Designing a minibinder for the N-terminal domain of an ATP synthase F1 delta/epsilon subunit

This target is the N-terminal domain of an ATP synthase F1 complex delta/epsilon subunit from an unclassified Candidatus Bipolaricaulota bacterium. ATP synthase makes ATP using an ion gradient across a membrane.

Target sequence: MDVRLIAADREVFSGEAKALYARGVEGWFGILPGHAPAAFALEDAPLRVVTDSGERTFQVKAGVVHVRRDGVVILADEVSQGA

The binder is a 65-residue helical minibinder.

Starting design: MEYLFHRLALAALRIDRSRGKSDEEIRDFGEILSEIAAALGFSQERVRQMLDAVLKGEEFEVPPN

The two are predicted to dock like this:
Amino acid sequence: MDVRLIAADREVFSGEAKALYARGVEGWFGILPGHAPAAFALEDAPLRVVTDSGERTFQVKAGVVHVRRDGVVILADEVSQGA
Amino acid sequence: MEYLFHRLALAALRIDRSRGKSDEEIRDFGEILSEIAAALGFSQERVRQMLDAVLKGEEFEVPPN
């Protein structure tokens, strides 16, 4: 599934992912290919992006995730890459 | 949250514009942002206004709620 992670100042990630794991208001959740369309408000927490080449973790603040049939868009006020 | 969403939506459109995306690509992304607004119960008209301003190269400032 195609993923765009966009901070207020730049696009932080654009690429294909096998899974996303994030924390919403009701707890941690995952998005896999074929996930039904939905929108989620994110807590200030790590966002994990799993790709064929490995896993990347981003620290997200004040974000939303929108799942579409053709991809996922994540908007966030602040994004930093944790390591 | 609505003010923050609209601010981020405007920023995302401007990022795509500054990266040289075509008007069609920017319009398509504007439709995605409008769908997000609808799903969250936020103003889609504000998203449309932002999109129009970005495509025309005009300034736009998100009013505070």

The site poses a mixed chemical problem. Small greasy residues of the target (Ile6, Ala8, Ala39, Val64, Val73, Leu75) lie on strands and loops among charged ones (Arg4, Arg10, Glu11, Arg68, Asp77). A binder must cover the grease and also answer the charges. Helix 1 and helix 2 of the binder share that work. Structures and outcomes here are computed, not measured: each binding change reflects how a structure prediction model scores that variant's interface. Each step tests mutations on the working design, which changes only when a variant is predicted to bind better.

Problem: Step 1 changes helix 2 of the binder. Is Leu40Phe deleterious to binding of the target?

Solution: No; it is predicted to be advantageous. Leu40 packs against target Ala39 and Val64. Phe40 keeps both and adds target Phe40 and Ala41. The larger aromatic side chain probably covers more of this greasy patch. The working design now carries Phe40.

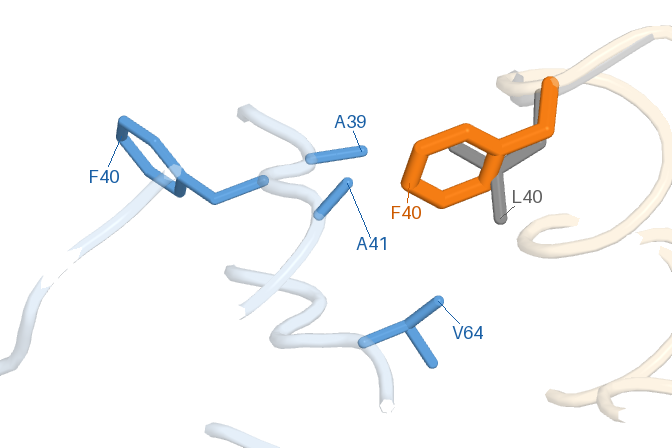
Leu40Phe beside target Ala39, Phe40, Ala41 and Val64; old side chain gray, new one orange, target residues blue. These views use one predicted model apiece and draw its polar contacts as dashes; only those that persist from model to model count as bonds in the text.

Problem: Step 2 changes three helix 1 positions and one in helix 2. Does the Leu4Ile/Ile15Asp/Arg19Lys/Ile36Leu variant represent an improvement in binding to the target?

Solution: No, a large regression is predicted. Ile4 keeps only a faint touch on target Ala62, losing Leu4's packing there and on Asp77, and binder Phe5 lets go of target Leu75. Asp15 still reaches Arg10 and its side chain hydrogen-bonds to the backbone of Glu11, while Lys19 keeps the salt bridge to Glu11 and Leu36 still packs on His66. Lost greasy contact is a likely cause, though the four mutations are not separated. The working design stays as it was.

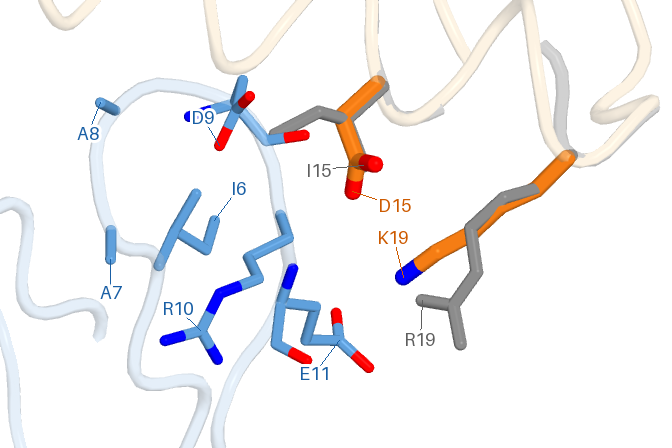
Ile15Asp and Arg19Lys near target Ile6, Ala7, Ala8, Asp9, Arg10 and Glu11.

Problem: Step 3 touches both helices. Up, down, or flat: predicted binding after Phe5Trp/Arg7Tyr/Ala9Val/Phe40Met?

Solution: Down. Trp5 gains a hydrogen bond to target His66, but Tyr7 gives up Arg7's salt bridge with target Asp77. Met40 leaves the patch around target Ala39 and Val64 for His66, and binder Leu4 and Leu8 lose contacts too. The loss of a charge pair may contribute. None of the four is kept.

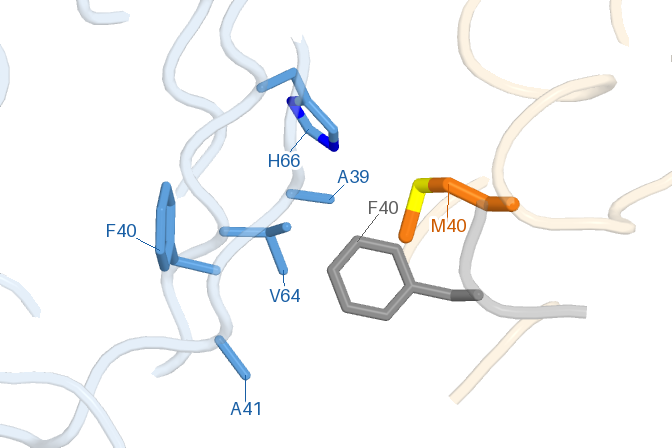
Phe40Met with target Ala39, Phe40, Ala41, Val64 and His66.

Problem: Step 4 enlarges three helix 1 side chains and makes position 40 polar. Is Leu8Phe/Ala11Leu/Ala12Leu/Phe40Asn deleterious to binding of the target?

Solution: Yes, strongly deleterious by prediction. The model finds no dependable placement for this variant, so its contacts cannot be read. In the working design, Ala11 and Ala12 sit against target Ala8 and Ile6, where added bulk may not fit. The working design is unchanged.

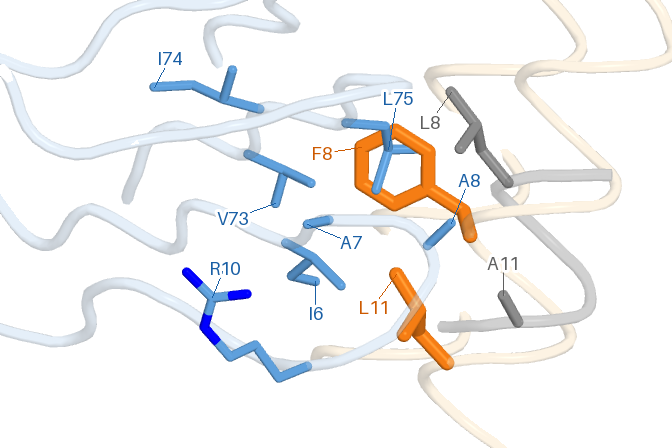
Leu8Phe and Ala11Leu, laid onto the earlier design's pose, near target Ile6, Ala7, Ala8, Arg10, Val73, Ile74 and Leu75.

Problem: Step 5 mutates one residue in helix 1 and two in helix 2. Does the Ala11Trp/Phe29Tyr/Ile32Glu variant represent an improvement in binding to the target?

Solution: No; the model expects much weaker binding. Trp11 spreads over target Ile6, Ala8, Asp9 and Arg10, yet binder Ala12 loses Ile6 and Arg7 loses its salt bridge with Asp77. Tyr29 keeps Val73 but drops Arg4 and Ile6. Glu32 pairs with target Arg68, though it also nears the like charge of Asp70. The bulky Trp11 may disturb its neighbors, but the mutations are not isolated. All three are dropped.

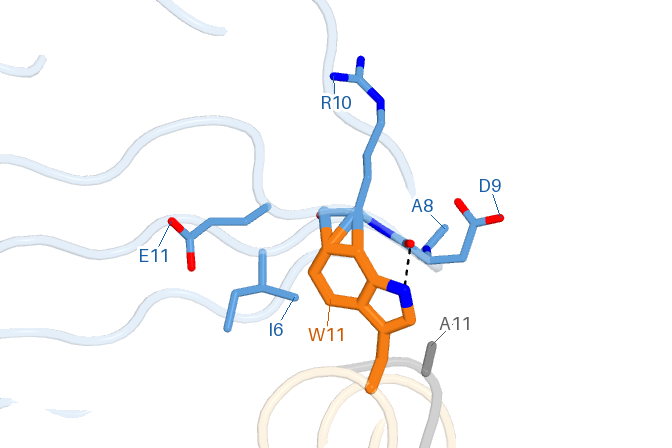
Ala11Trp near target Ile6, Ala8, Asp9, Arg10 and Glu11.

Problem: Step 6 spans helix 1, helix 2 and a loop. Up, down, or flat: predicted binding after Arg17Lys/Phe40Leu/Ser43Asp?

Solution: Down, and by a wide margin. Leu40 keeps target Val64 but loses Ala39, Phe40 and Ala41. Positions 17 and 43 have no steady contact with the target before or after. The smaller side chain at 40 is the likeliest visible cause, without being proven. Phe40 remains in the working design.

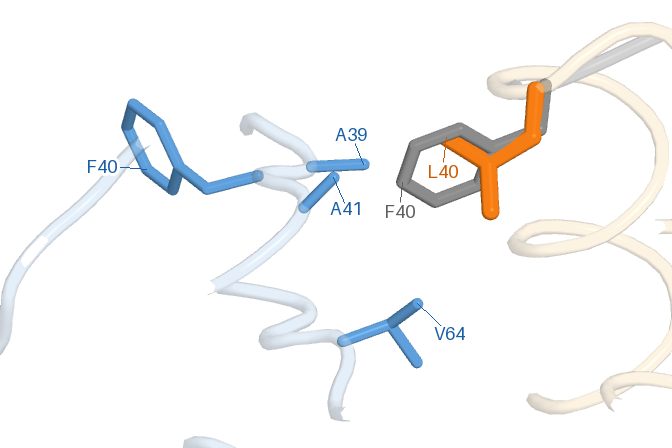
Phe40Leu with target Ala39, Phe40, Ala41 and Val64.

Problem: Step 7 changes two residues in each helix. Is Leu8Asn/Ala9Tyr/Phe29Ile/Phe40Tyr deleterious to binding of the target?

Solution: Yes, severely so in the prediction. No trustworthy pose emerges, so only the old contacts can guide us. Leu8 packs on target Ala8, Leu75, Ala76 and Asp77, and Phe29 on Arg4, Ile6 and Val73. Polar Asn8 is a plausible poor match for that greasy surface, but blame cannot be divided among the four. The working design stands.

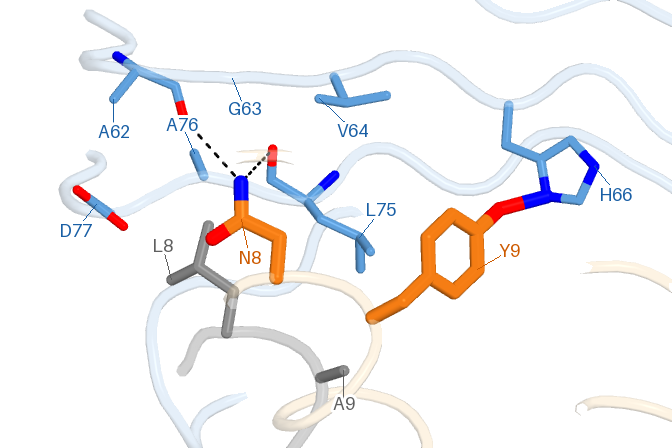
Leu8Asn and Ala9Tyr near target Ala62, Gly63, Val64, His66, Leu75, Ala76 and Asp77.

Problem: Step 8 reshapes one greasy and two charged positions. Does the Ile15Leu/Arg19Lys/Glu35Arg variant represent an improvement in binding to the target?

Solution: No, a regression is predicted. Leu15 keeps target Asp9 and Arg10 and adds Glu11, and Lys19 keeps Arg19's salt bridge with Glu11. Arg35, however, replaces Glu35's salt bridge with target Arg68 by a slight touch on His66. Putting a positive charge near Arg68 probably hurts. The working design does not change.

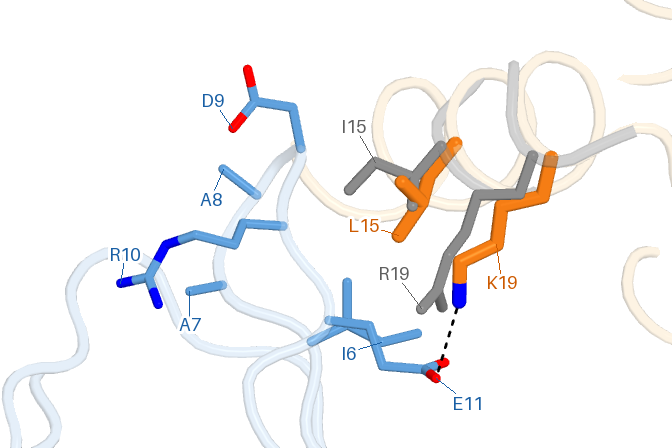
Ile15Leu and Arg19Lys near target Ile6, Ala7, Ala8, Asp9, Arg10 and Glu11.

Problem: Step 9 swaps greasy side chains for other greasy ones. Up, down, or flat: predicted binding after Leu4Phe/Leu8Val/Ile36Leu?

Solution: Down. Phe4 gains target Gly63, Val64 and Ala76, and Leu36 gains Val64. Val8 shifts, adding Ile6 and Ala7 but losing Ala76 and Asp77, while binder Ala11 loses Ala8 and Ile15 loses Asp9. The contacts are mixed and do not clearly explain the result. The three mutations are set aside.

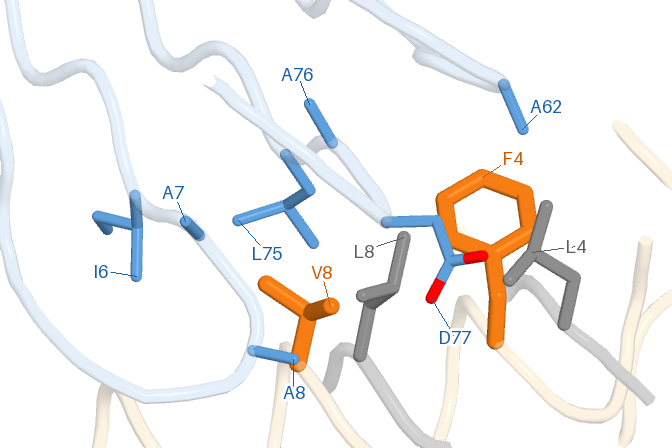
Leu4Phe and Leu8Val near target Ile6, Ala7, Ala8, Ala62, Leu75, Ala76 and Asp77.

Problem: Step 10 changes two helix 2 residues and one in a loop. Is Ile32Glu/Ala39Ser/Phe60Tyr deleterious to binding of the target?

Solution: No; the combination is predicted to be advantageous. Ile32 only packs on target Arg68. Glu32 forms a salt bridge with it, hydrogen-bonds to His66 and also packs on Val73. Ser39 touches the target as lightly as Ala39 did, and position 60 makes no steady contact. Opposite charges offer a likely reason, though Glu32 is not tested alone. All three mutations join the working design.

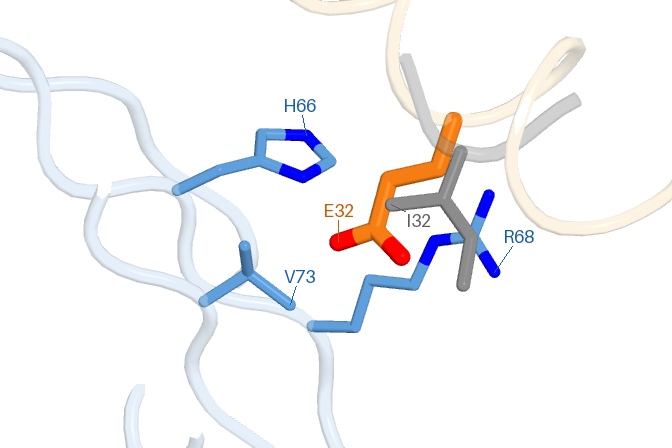
Ile32Glu with target His66, Arg68 and Val73.

Problem: Step 11 alters one helix 1 and two helix 2 residues. Does the Leu8Met/Glu32Gln/Glu35Tyr variant represent an improvement in binding to the target?

Solution: No; predicted binding falls sharply. Met8 trades target Ala8 for Ala62 and Gly63. Gln32 keeps the hydrogen bond to His66 but not the salt bridge with Arg68, and Tyr35 loses Glu35's salt bridge to the same arginine. Removing two negative charges near Arg68 probably matters. The working design is retained.

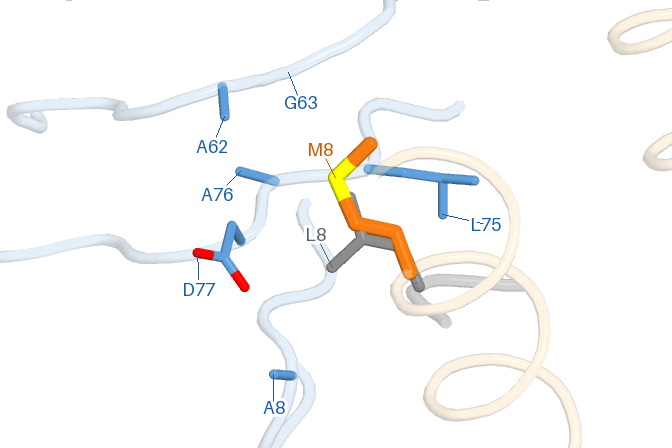
Leu8Met near target Ala8, Ala62, Gly63, Leu75, Ala76 and Asp77.

Problem: Step 12 makes three greasy substitutions. Up, down, or flat: predicted binding after Ile15Phe/Glu32Met/Phe40Leu?

Solution: Down, by a large amount. The model cannot place the variant reliably, so there are no new contacts to compare. Uncharged Met32 cannot form Glu32's salt bridge with target Arg68, which may be part of the loss. The working design keeps Ile15, Glu32 and Phe40.

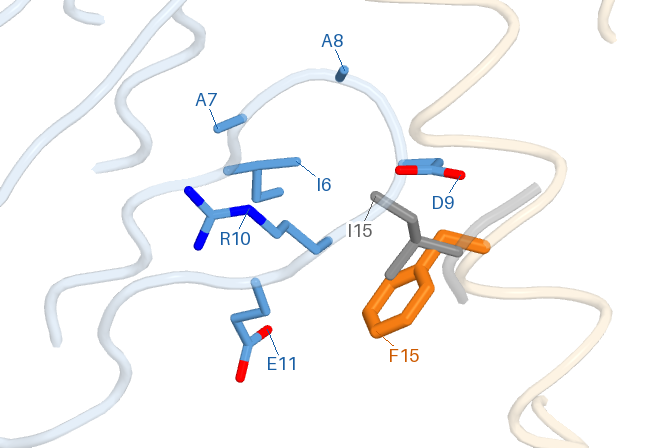
Ile15Phe near target Ile6, Ala7, Ala8, Asp9, Arg10 and Glu11.

Problem: Step 13 works at the far end of helix 1 and the loop after it. Is Ile15Leu/Asp16Leu/Lys21Glu deleterious to binding of the target?

Solution: Yes, deleterious by prediction. Leu15 reaches target Asp9, Arg10 and Glu11, where Ile15 packs on Arg10 alone. Leu16 loses Asp16's salt bridge with target Arg4, and Glu21 only grazes that arginine. The lost charge pair at 16 likely outweighs the added packing. The working design is unaltered.

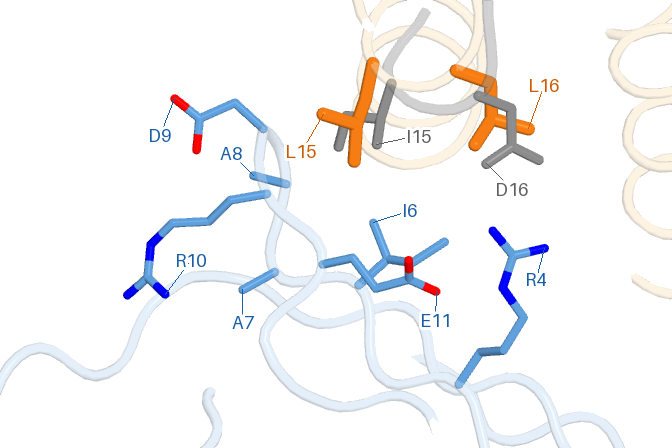
Ile15Leu and Asp16Leu near target Arg4, Ile6, Ala7, Ala8, Asp9, Arg10 and Glu11.

Problem: Step 14 mutates one residue in each of four places across the three helices. Does the Arg17Lys/Arg19Gln/Ser34Val/Arg46Val variant represent an improvement in binding to the target?

Solution: Yes, an improvement is predicted. Gln19 replaces Arg19's salt bridge with target Glu11 by a hydrogen bond, and binder Asp16 no longer sits close to that like-charged glutamate. Positions 17, 34 and 46 make no steady contact before or after. These contacts do not really explain the gain, and no single mutation can claim it. All four enter the working design.

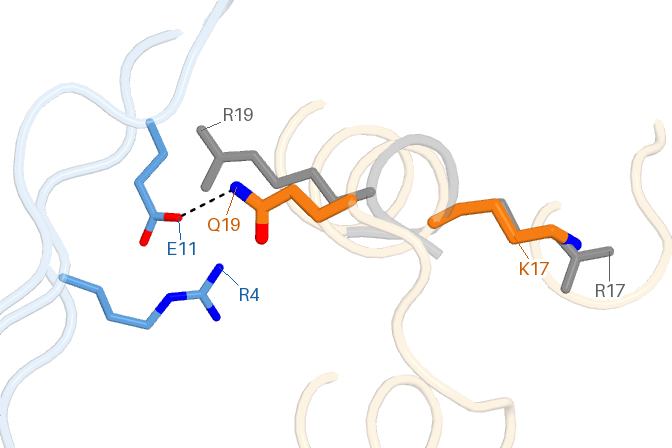
Arg19Gln and Arg17Lys near target Arg4 and Glu11.

Problem: Step 15 rewrites four helix 1 positions. Up, down, or flat: predicted binding after Leu8Phe/Ala9Glu/Ala11Asn/Ala12Tyr?

Solution: Sharply down. Again no pose is reliable enough to read. Ala11 and Ala12 pack closely on target Ala8 and Ile6, so larger or more polar side chains may be unwelcome there. The four effects remain tangled, and the working design goes on without them.

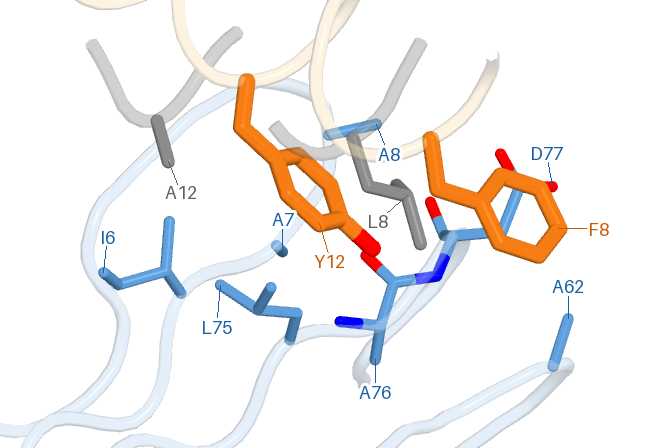
Leu8Phe and Ala12Tyr near target Ile6, Ala7, Ala8, Ala62, Leu75, Ala76 and Asp77.

Problem: Step 16 changes the polarity of three helix 1 positions. Is Leu4Thr/Ile15Glu/Asp16Leu deleterious to binding of the target?

Solution: Yes, highly deleterious in the model. Thr4 only brushes target Ala62 and Asp77, where Leu4 packs. Glu15 touches Asp9 and Arg10, but Leu16 gives up the salt bridge with Arg4, and binder Gln19 loses its hydrogen bond to Glu11. Grease and charge are now exchanged at neighboring positions, a probable mismatch. None of these mutations is adopted.

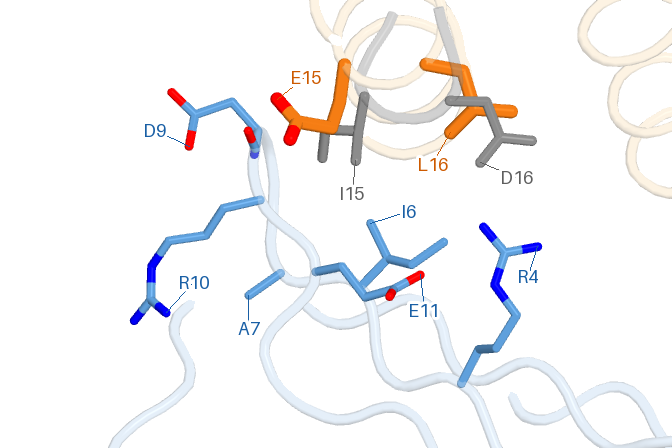
Ile15Glu and Asp16Leu near target Arg4, Ile6, Ala7, Asp9, Arg10 and Glu11.

Problem: Step 17 makes a single change in helix 1. Does the Ala12Leu variant represent an improvement in binding to the target?

Solution: No; a large regression is predicted. Ala12 packs on target Ile6, and with Leu12 the model loses any dependable pose. Because this mutation stands alone, the loss belongs to it. Leucine's extra size is the likely trouble. Ala12 stays in the working design.

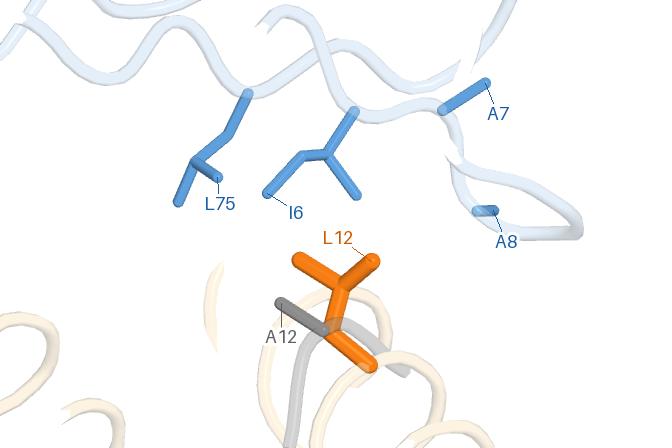
Ala12Leu near target Ile6, Ala7, Ala8 and Leu75.

Problem: Step 18 combines changes in all three helices. Up, down, or flat: predicted binding after Ile15Leu/Asp16Leu/Glu35Asp/Gln49Glu?

Solution: Down, and far down. Leu15 gains target Asp9 and Glu11, but Leu16 loses the salt bridge with Arg4 and binder Gln19 loses its hydrogen bond to Glu11. Asp35 touches His66 only lightly, and position 49 has no steady contact. The missing charge at 16 is a reasonable suspect. The working design holds.

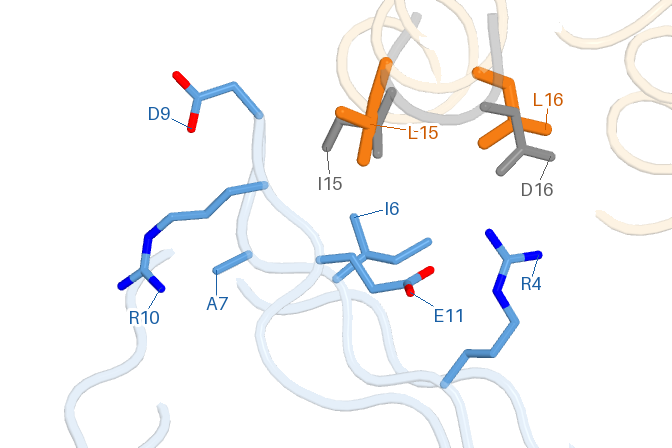
Ile15Leu and Asp16Leu near target Arg4, Ile6, Ala7, Asp9, Arg10 and Glu11.

Problem: Step 19 tests one helix 2 position alone. Is Glu32Gln deleterious to binding of the target?

Solution: Yes, deleterious by prediction. Gln32 keeps the hydrogen bond to target His66 and the packing on His66, Arg68 and Val73. Only the salt bridge with Arg68 disappears. The negative charge itself therefore seems useful here. Glu32 stays.

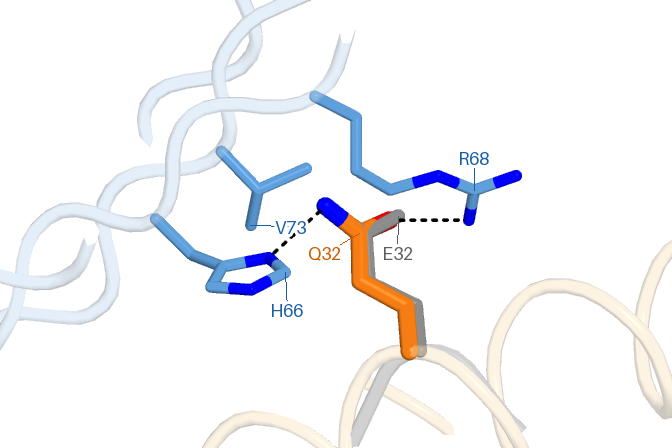
Glu32Gln with target His66, Arg68 and Val73.

The best design overall is the working design from step 14, predicted to bind far better than the start. It carries Arg17Lys/Arg19Gln/Ile32Glu/Ser34Val/Ala39Ser/Leu40Phe/Arg46Val/Phe60Tyr.

Final design: MEYLFHRLALAALRIDKSQGKSDEEIRDFGEELVEIAASFGFSQEVVRQMLDAVLKGEEYEVPPN

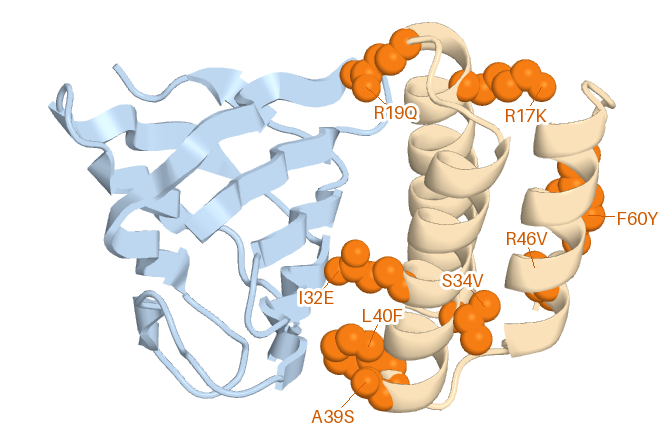
The whole final complex, target pale blue and binder pale orange, with side chains that differ from the start as orange spheres.

What does this target want from a binder? The predictions favor a large, purely greasy aromatic at binder position 40, over target Ala39, Phe40, Ala41 and Val64. Phe40 wins alone against leucine; methionine, asparagine and tyrosine appear only in losing combinations. They also favor a negative charge at position 32, facing target Arg68 and His66: glutamine alone is worse, although Glu32 also occurs in one losing combination.

Position 12 should stay small against target Ile6, since leucine alone is strongly unfavorable. Position 11, beside target Ala8, probably should too, but its larger replacements were always tested in company. With the same caution, keep leucine at 4 and 8 for the grease around target Ala62 and Leu75, phenylalanine at 29 for Ile6 and Val73, and aspartate at 16 for Arg4. At 19, a polar side chain that reaches target Glu11 is compatible with the best design. Avoid bulk against the tight alanines, and avoid trading away charges that pair with target arginines; extra contacts alone do not predict better binding.